Student: What is the target, and where does the binder sit on it?

Tutor: It is a DUF2442 domain-containing protein from Chloroflexota, possibly just one domain of it. The binder, a nanobody, sits on a patch of strands and loops mixing acidic and hydrophobic side chains. All structures and binding changes here are computed, not measured in a lab.

Student: The target sequence is: MNWYPIPYPASAYTFPSEALIHKVRFDDQYIHLDLTDGRILSIPLSWIPTLHNAAPAERQQFTISRDRKALIWDPDVCSINDELFIDDYLCNRAR

The starting nanobody is: QVQLQESGGGLVQPGGSLRLSCAASGTISSFYAMGWYRQAPGKERELVASIYSRGGTIYAESVEGRFTISRDNVKNTLYLQMNSLKPEDTAMYYCRDKDTGSWGQGTQVTVSS

Folding the sequences together gives this model.
């Protein structure tokens, strides 16, 4: 049995840092959050009934929070009344 | 039909603090989305702070770091803690229930040198 050395030291790897919302995109099945650390967080719309049941144009009517950790739908602006916190989807919750 | 009643306004020196309260009564199921607005004489009513169902908040840039919106769902009461008050904060302050579109009658805040 041959052992193959790992070709790169651990310092050559990039690991997650504090993730903040940079860009938001939707398709028919997902909301896609481009994060400042380079990751893309994709969440099924079917997990979020307020978004799933809303028209695509209404989904676009969010505000990104000042700390860039949440999307906020204000019922004065659109028919959606909800919030999406990225930390809720970056960690496992109780199963 | 929700009824909103603001209180806690008054006269304060620059640098002072006030805490506004907005008591909600009537047909409410919970505090989903609420906000504080203000209107100075001759100006349009503007958003000061909003709070949403999961606790997210939005603040006007002019009050960021000085004002804090909060709520007590047991007492059905919305609060605005106002610190480091400036003369430009002088206005009538209104509570709004964004779920019903209801407004309170307002409470006056005057910051005088």
């Amino acid at each position: 049995m041959n052992w193959y050395p790992i070709p790169y030291p651990a310092s050559a790897y990039t690991f997650p840092s504090e993730a903040l919302i940079h860009k938001v995109r939707f398709d028919d099945q997902y909301i896609h959050l481009d994060l400042t650390d380079g990751r893309i967080l994709s969440i099924p719309l079917s997990w979020i009934p307020t978004l799933h049941n809303a028209a695509p144009a209404e989904r676009q009517q969010f505000t990104i929070s000042r700390d860039r950790k949440a999307l906020i739908w204000d019922p004065d602006v659109c028919s959606i009344n909800d919030e999406l916190f990225i930390d809720d989807y970056l960690c496992n919750r109780a199963r | 039909q929700v009824q909103l009643q603001e209180s806690g306004g008054g006269l304060v020196q620059p640098g002072g603090s006030l805490r506004l309260s907005c008591a909600a009564s009537g047909t409410i199921s919970s505090f989903y989305a609420m906000g504080w607005y203000r209107q100075a004489p001759g100006k349009e009513r503007e958003l000061v702070a909003s709070i949403y169902s999961r606790g997210g908040t939005i603040y006007a840039e002019s009050v960021e770091g000085r004002f804090t919106i909060s709520r007590d769902n047991v007492k059905n009461t919305l609060y605005l803690q106002m610190n480091s008050l400036k003369p430009e904060d002088t206005a009538m302050y209104y509570c709004r229930d964004k779920d019903t579109g209801s407004w309170g009658q307002g409470t006056q805040v005057t910051v005088s040198s």

In round one, the binder's tyrosine 52 goes to isoleucine, arginine 54 to lysine and glycine 55 to glutamate, numbering straight along the chain. All lie in CDR2. Tyr52 touches the target's Ile72, Asp74 and Glu83, Arg54 meets Glu83 and Phe85, and Gly55 grazes Glu83. Would this variant outcompete the start?

Tutor: No, it is predicted to lose badly, with no reliable placement on the target. Losing the ring and putting an acid beside the target's Glu83 could both hurt.

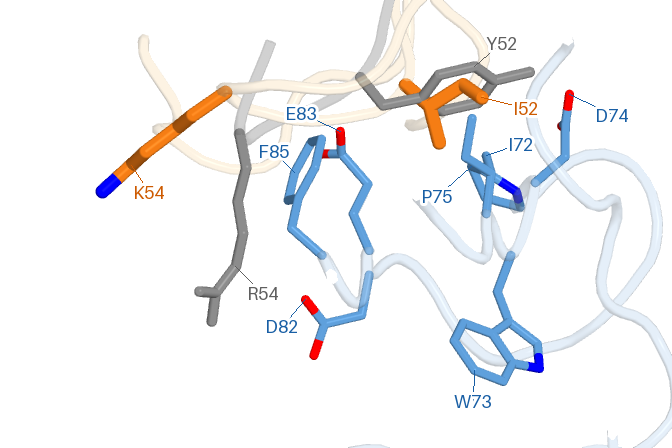
Tyrosine 52 to isoleucine and arginine 54 to lysine, overlaid on the earlier pose near target Ile72, Asp74 and Glu83, with old side chains gray, new ones orange and target residues blue. These views use one predicted model apiece and draw its polar contacts as dashes; the text follows the consensus of the predictions, so the two can differ.

Student: Round two takes the binder's tyrosine 52 to arginine, glycine 55 to asparagine and, in CDR3, aspartate 99 to histidine. Asp99 hydrogen-bonds to the target's Asn81. Is binding weaker?

Tutor: Yes, far weaker in the prediction, and the pose is uncertain. Arginine might seem suited to nearby acids, but probably replaces a ring's packing poorly. We keep the starting design.

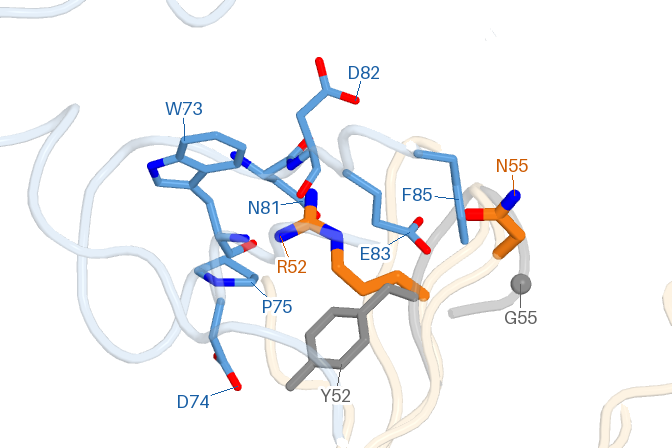
Tyrosine 52 to arginine and glycine 55 to asparagine, overlaid on the earlier pose near target Asp74 and Glu83.

Student: Round three changes tyrosine 52 to phenylalanine, serine 53 to arginine and glycine 101 to serine. The binder's Tyr52 hydrogen-bonds to the target's Asp74 and Ser53 to Glu83, while Gly101 has no steady contact. Is this predicted to be the better binder?

Tutor: Yes, predicted better, and all three mutations carry forward. Phe52 gives up the hydrogen bond but keeps its packing and adds the target's Pro75. Arg53 keeps a backbone bond to Glu83, and Ser101 stays clear. Keeping the ring while adding positive charge near an acidic surface may explain the gain.

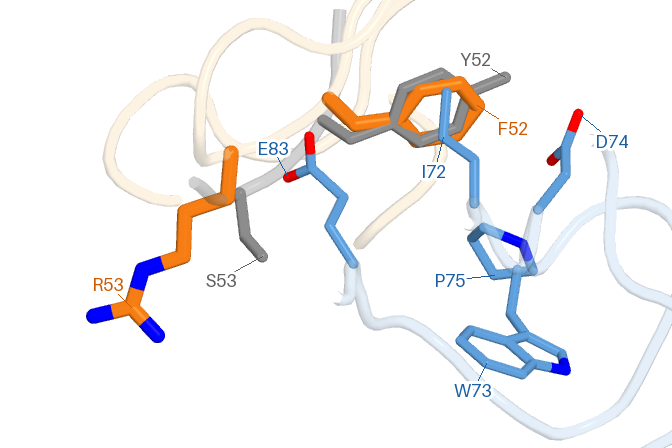
Tyrosine 52 to phenylalanine and serine 53 to arginine, with target Ile72, Asp74, Pro75 and Glu83.

Student: Round four has arginine 54 to phenylalanine, isoleucine 58 to arginine and aspartate 99 to glutamine. The binder's Arg54 now pairs with the target's Asp88, though near Arg93, a like charge. Ile58 rests against Thr63 and Ile72, and Asp99 bonds to Asn81. Is the binder improved?

Tutor: It appears not; predicted binding worsens sharply, with no dependable pose. Removing a salt bridge and a hydrophobic contact together may be too costly.

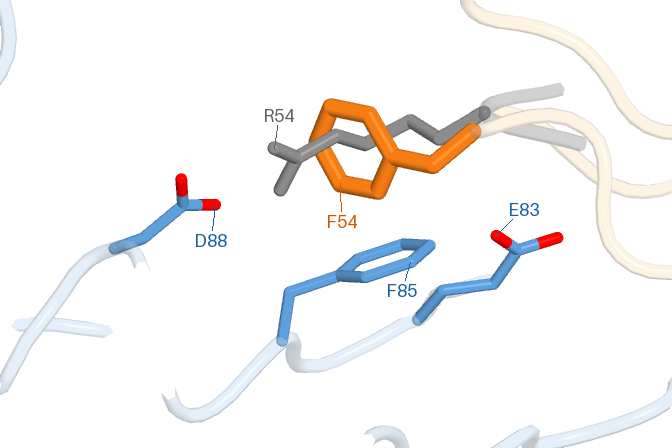
Arginine 54 to phenylalanine, with target Glu83, Phe85 and Asp88.

Student: Round five brings phenylalanine 52 to proline, glycine 55 to isoleucine and threonine 57 to alanine. The binder's Phe52 lies against the target's Ile72, Asp74, Pro75 and Glu83, while Gly55 brushes Glu83 and Thr57 brushes Ile72. Could these tighten the hold?

Tutor: No, a much looser hold is expected, and no clear pose emerges. Proline removes the aromatic surface and may distort the loop.

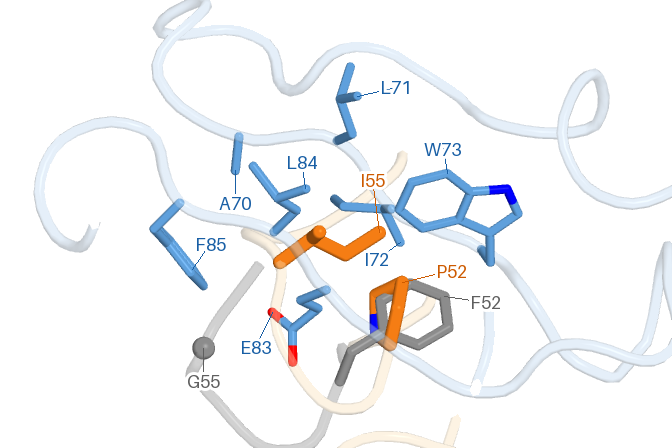
Phenylalanine 52 to proline and glycine 55 to isoleucine, overlaid on the earlier pose near target Ile72, Glu83 and Phe85.

Student: Round six is tyrosine 32 to lysine in CDR1, serine 50 to asparagine and glycine 56 to alanine. The binder's Tyr32 makes no steady contact, Ser50 grazes the target's Asp74, and Gly56 bonds through its backbone to Glu83. Is binding compromised?

Tutor: No, it is a predicted improvement, and becomes the best design so far. Ala56 keeps that bond and adds packing against the target's Ile72, Glu83 and Phe85. Lys32 and Asn50 gain no contacts, and Arg54 switches from the target's Asp88 to Asp82. The new methyl group plausibly fills a hydrophobic gap, though it is not tested alone.

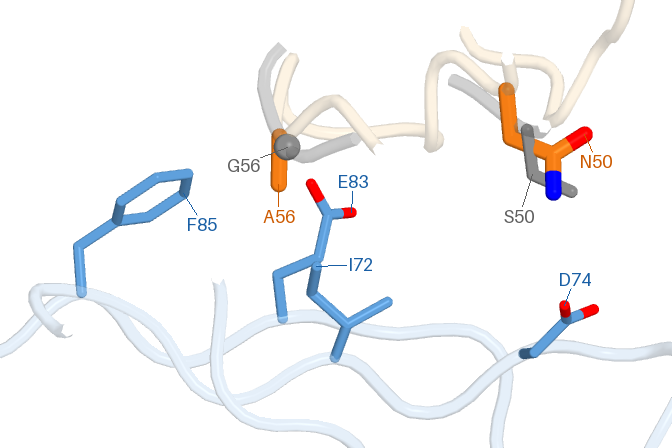
Glycine 56 to alanine and serine 50 to asparagine, with target Ile72, Asp74, Glu83 and Phe85.

Student: Round seven takes asparagine 50 to serine, phenylalanine 52 to tyrosine and isoleucine 58 to threonine. The binder's Asn50 skims the target's Asp74, Phe52 packs as before, and Ile58 contacts Thr63 and Ile72. Would this outcompete the best design so far?

Tutor: No, it is predicted to lose. Ser50 still skims Asp74 and Tyr52 regains its hydrogen bond there, but Thr58 leaves Thr63 and only grazes Ile72. The lost hydrophobic packing may outweigh the bond.

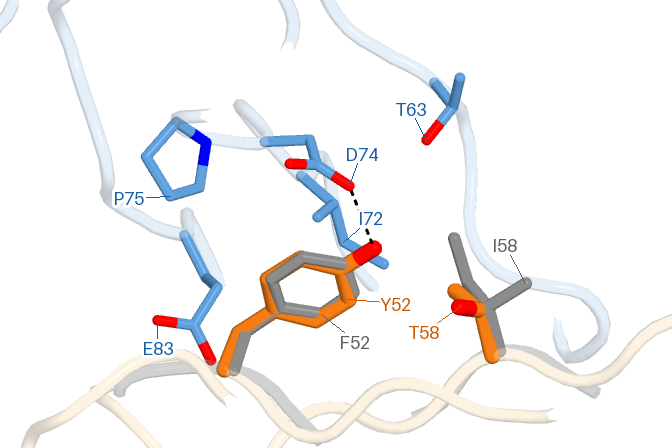
Phenylalanine 52 to tyrosine and isoleucine 58 to threonine, with target Thr63, Ile72 and Asp74.

Student: Round eight changes arginine 54 to lysine, glycine 55 to aspartate and lysine 98 to arginine. The binder's Arg54 meets the target's Asp82, Glu83 and Phe85, Gly55 now bonds to Glu83, and Lys98 pairs with Asp74 and Asp76 and touches Pro75. Is binding weaker?

Tutor: Yes, much weaker as modelled, and the binder shifts. Lys54 meets Phe85 and Asp88, Asp55 loses contact, and Arg98 keeps both salt bridges. The target's Pro75 loses its packing with binder residues 33, 52 and 98. Repulsion between the new aspartate and the target's Glu83 might drive the shift.

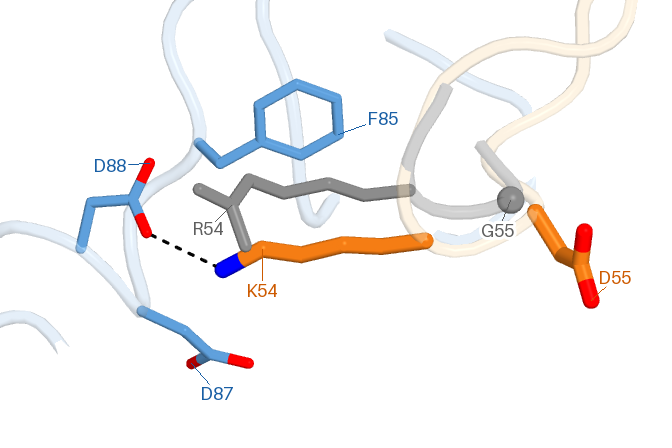
Arginine 54 to lysine and glycine 55 to aspartate, with the old binder overlaid on the new pose near target Phe85, Asp87 and Asp88.

Student: Round nine has alanine 56 to serine, isoleucine 58 to threonine and arginine 96 to serine. The binder's Ala56 touches the target's Ile72, Glu83 and Phe85, Ile58 touches Thr63 and Ile72, and Arg96 pairs with Asp76. Is this predicted to bind better?

Tutor: No, predicted far worse. Ser56 adds a hydrogen bond to Glu83 but leaves Phe85, Thr58 scarcely reaches Ile72, and Ser96 loses the salt bridge. Small polar groups seem poor substitutes for packing and charge here.

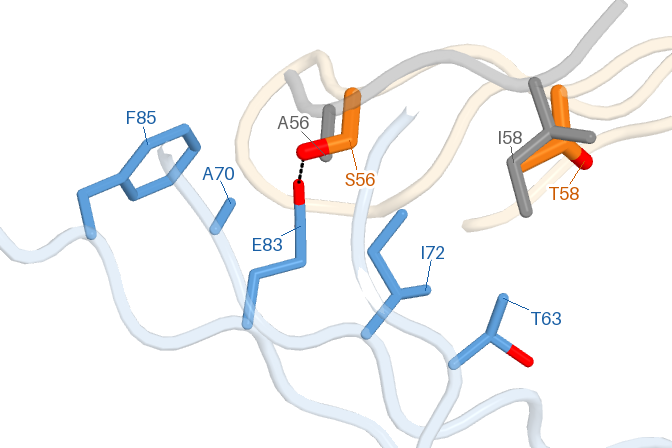
Alanine 56 to serine and isoleucine 58 to threonine, with target Thr63, Ile72, Glu83 and Phe85.

Student: Round ten brings asparagine 50 to lysine, arginine 53 to valine and aspartate 99 to leucine. The binder's Asn50 brushes the target's Asp74, Arg53 meets Asn81 and Glu83, and Asp99 bonds to Asn81. Is the binder improved?

Tutor: It appears not; computed binding falls steeply. Lys50 forms salt bridges with Asp74 and Asp76, but Val53 and Leu99 both miss Asn81. The binder's Ala33 and Ile58 also lose their packing, so the new bridges may come at the expense of fit.

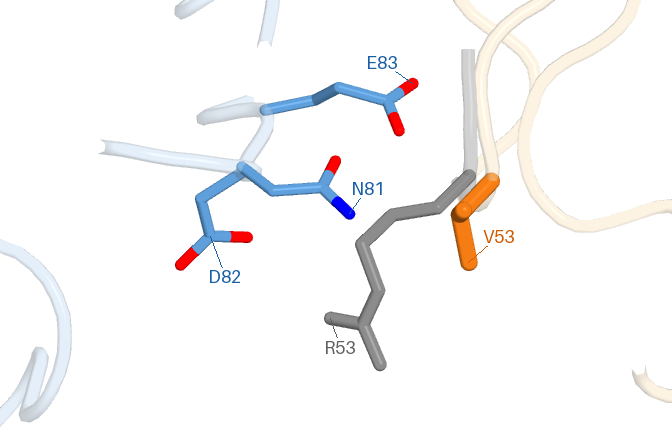
Arginine 53 to valine, with target Asn81, Asp82 and Glu83.

Student: Round eleven is phenylalanine 52 to tryptophan, arginine 53 to lysine and lysine 98 to tyrosine. The binder's Phe52 and Lys98 both touch the target's Asp74 and Pro75, and Arg53 meets Asn81 and Glu83. Could these tighten the hold?

Tutor: No, the predicted hold is far looser, without a trustworthy pose. Tryptophan may be too bulky, and tyrosine cannot replace Lys98's salt bridges.

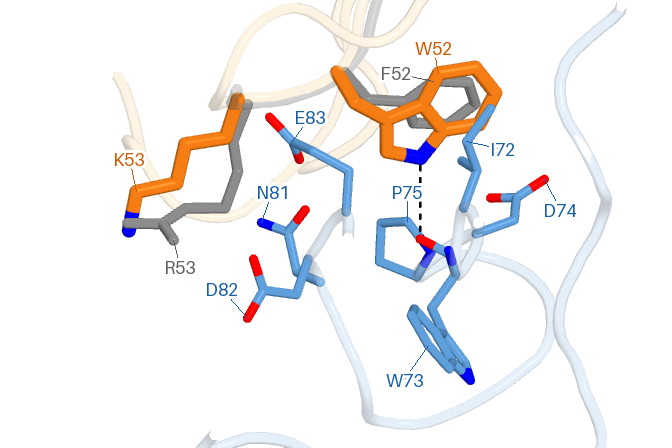
Phenylalanine 52 to tryptophan and arginine 53 to lysine, with target Ile72, Asp74, Asn81 and Glu83.

Student: Round twelve takes asparagine 50 to serine, glycine 55 to asparagine and alanine 56 to leucine. The binder's Asn50 grazes the target's Asp74, Gly55 and Ala56 make backbone bonds to Glu83, and Ala56 also touches Ile72 and Phe85. Is binding compromised?

Tutor: No, predicted binding improves, making this the best design so far. Both backbone bonds go, Asn55 makes no steady contact and Ser50 still grazes Asp74, but Leu56 extends its packing to the target's Ala70. Elsewhere, the binder's Lys32 bonds to Asn81, Tyr37 to Asp76, and Arg53 pairs with Asp82 and Glu83. Fuller hydrophobic packing and these rearrangements probably share the credit.

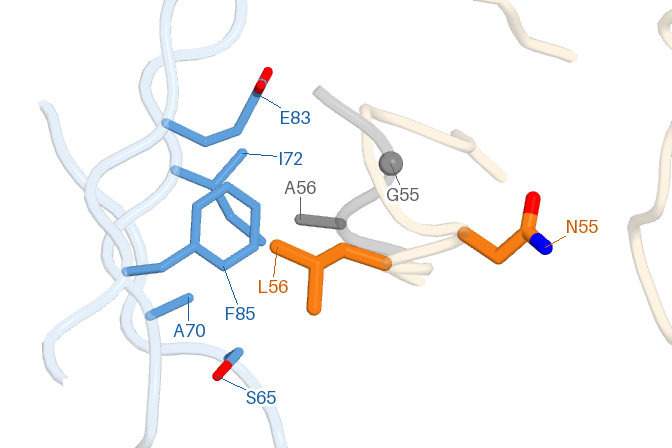
Alanine 56 to leucine and glycine 55 to asparagine, with target Ala70, Ile72, Glu83 and Phe85.

Student: Round thirteen changes phenylalanine 52 to glutamate, arginine 53 to lysine and arginine 54 to alanine. The binder's Phe52 touches the target's Ile72, Asp74 and Glu83, Arg53 pairs with Asp82 and Glu83, and Arg54 is back with Asp88. Would this outcompete the best design so far?

Tutor: No, it is expected to lose heavily, and its placement is unclear. Glutamate would probably be repelled by the acids that the ring lies against.

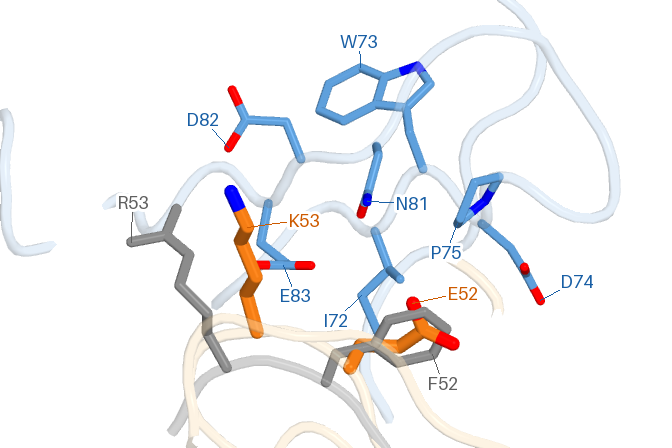
Phenylalanine 52 to glutamate and arginine 53 to lysine, overlaid on the earlier pose near target Asp74, Asp82 and Glu83.

Student: Round fourteen has alanine 33 to tyrosine, arginine 54 to aspartate and arginine 96 to histidine. The binder's Ala33 brushes the target's Pro75 and Asn81, Arg54 pairs with Asp88, and Arg96 with Asp76. Is binding weaker?

Tutor: Yes, predicted far weaker, with no settled pose. Both salt bridges probably go, and tyrosine may crowd the target's loop.

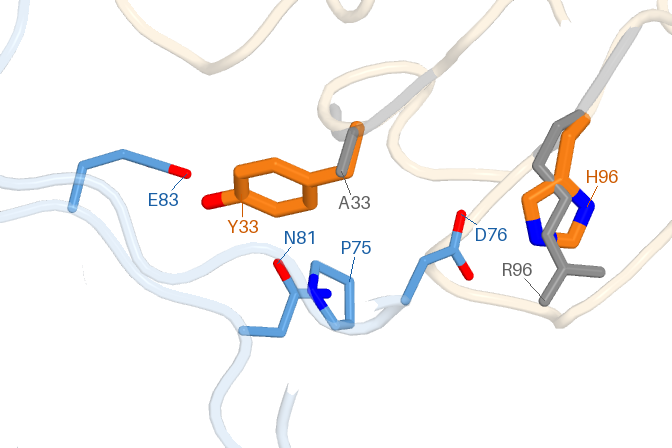
Alanine 33 to tyrosine and arginine 96 to histidine, overlaid on the earlier pose near target Pro75, Asp76 and Asn81.

Student: Round fifteen brings phenylalanine 52 to lysine, arginine 54 to asparagine and arginine 96 to histidine. The binder's Phe52 covers the target's Ile72, and the arginines hold Asp88 and Asp76. Is this predicted to bind better?

Tutor: No, predicted much worse, and it cannot be placed reliably. A positive charge at 52 seems not to repay losing the ring and two arginines.

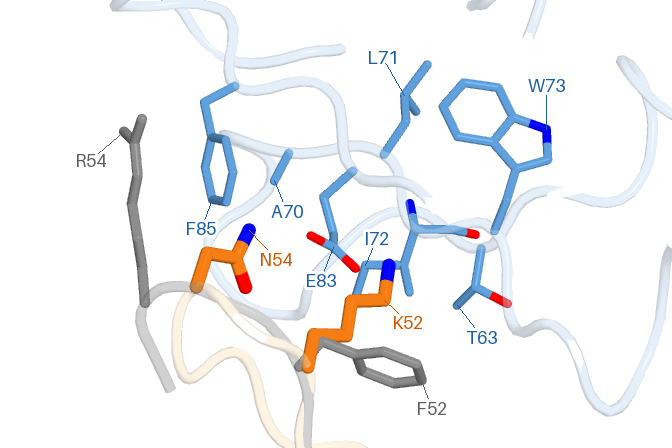
Phenylalanine 52 to lysine and arginine 54 to asparagine, overlaid on the earlier pose near target Ile72, Glu83 and Phe85.

Student: Round sixteen is serine 50 to aspartate, phenylalanine 52 to aspartate and arginine 96 to leucine. The binder's Ser50 and Phe52 sit by the target's Asp74, and Arg96 pairs with Asp76. Is the binder improved?

Tutor: It appears not; predicted binding worsens greatly, with no credible pose. Two added acids and a lost arginine likely set negative charge against negative charge.

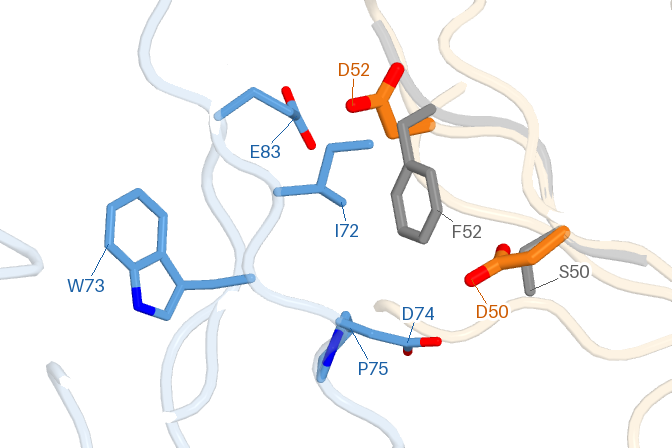
Phenylalanine 52 to aspartate and serine 50 to aspartate, overlaid on the earlier pose near target Ile72, Asp74 and Glu83.

Student: Round seventeen takes arginine 54 to tyrosine, leucine 56 to tyrosine and aspartate 99 to tryptophan. The binder's Arg54 meets the target's Phe85 and Asp88, Leu56 touches Ala70, Ile72, Glu83 and Phe85, and Asp99 bonds to Asn81. Could these tighten the hold?

Tutor: No, the modelled hold is much looser and the pose unresolved. Three large rings may overfill the interface while sacrificing a salt bridge.

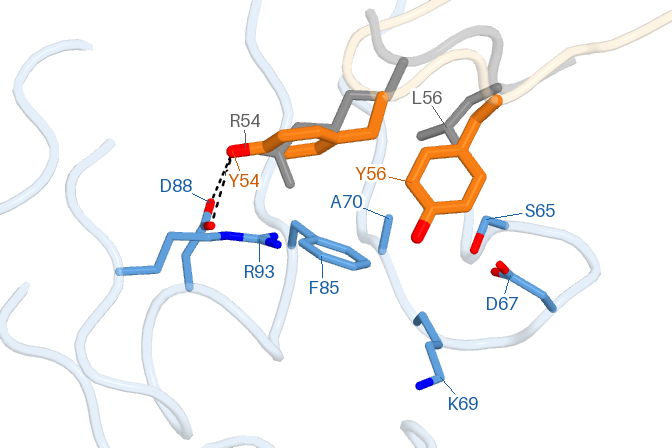
Leucine 56 to tyrosine and arginine 54 to tyrosine, with target Ala70, Phe85 and Asp88.

Student: Which design is best overall?

Tutor: The one from round twelve, predicted to bind far better than the start, with a confidently modelled interface. It carries tyrosine 32 to lysine, tyrosine 52 to phenylalanine, serine 53 to arginine, glycine 55 to asparagine, glycine 56 to leucine and glycine 101 to serine.

Its sequence is: QVQLQESGGGLVQPGGSLRLSCAASGTISSFKAMGWYRQAPGKERELVASIFRRNLTIYAESVEGRFTISRDNVKNTLYLQMNSLKPEDTAMYYCRDKDTSSWGQGTQVTVSS

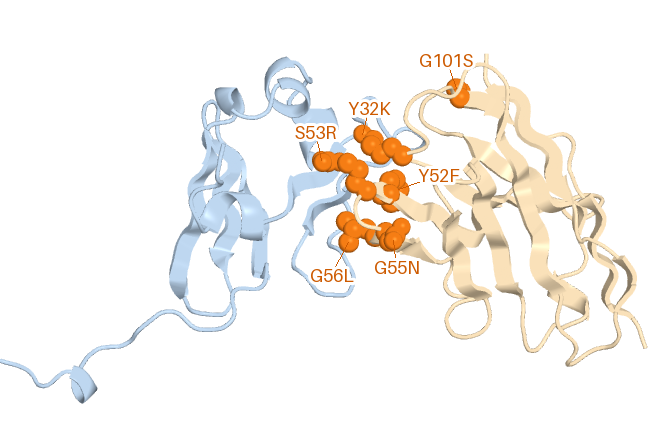
The whole final complex, with the target pale blue, the binder pale orange and side chains that differ from the start as orange spheres.

Student: So what does this target want from a binder?

Tutor: The predictions favor a hydrophobic CDR2 core: phenylalanine at 52, leucine at 56 and isoleucine at 58, all meeting the target's Ile72, with leucine also reaching Ala70 and Phe85. Around it they favor positive charges, with the binder's Arg53 facing Asp82 and Glu83, Arg54 facing Asp88, Arg96 facing Asp76, and Lys98 facing Asp74 and Asp76. The binder's Lys32 and Asp99 add hydrogen bonds to the target's Asn81, and Tyr37 adds one to Asp76.

They disfavor acids in CDR2, anything tried at 52 besides phenylalanine or tyrosine, threonine at 58, and replacing Arg54 or Arg96. Since mutations always come in groups, these are inferences, but added salt bridges or hydrogen bonds do not appear to make up for lost packing.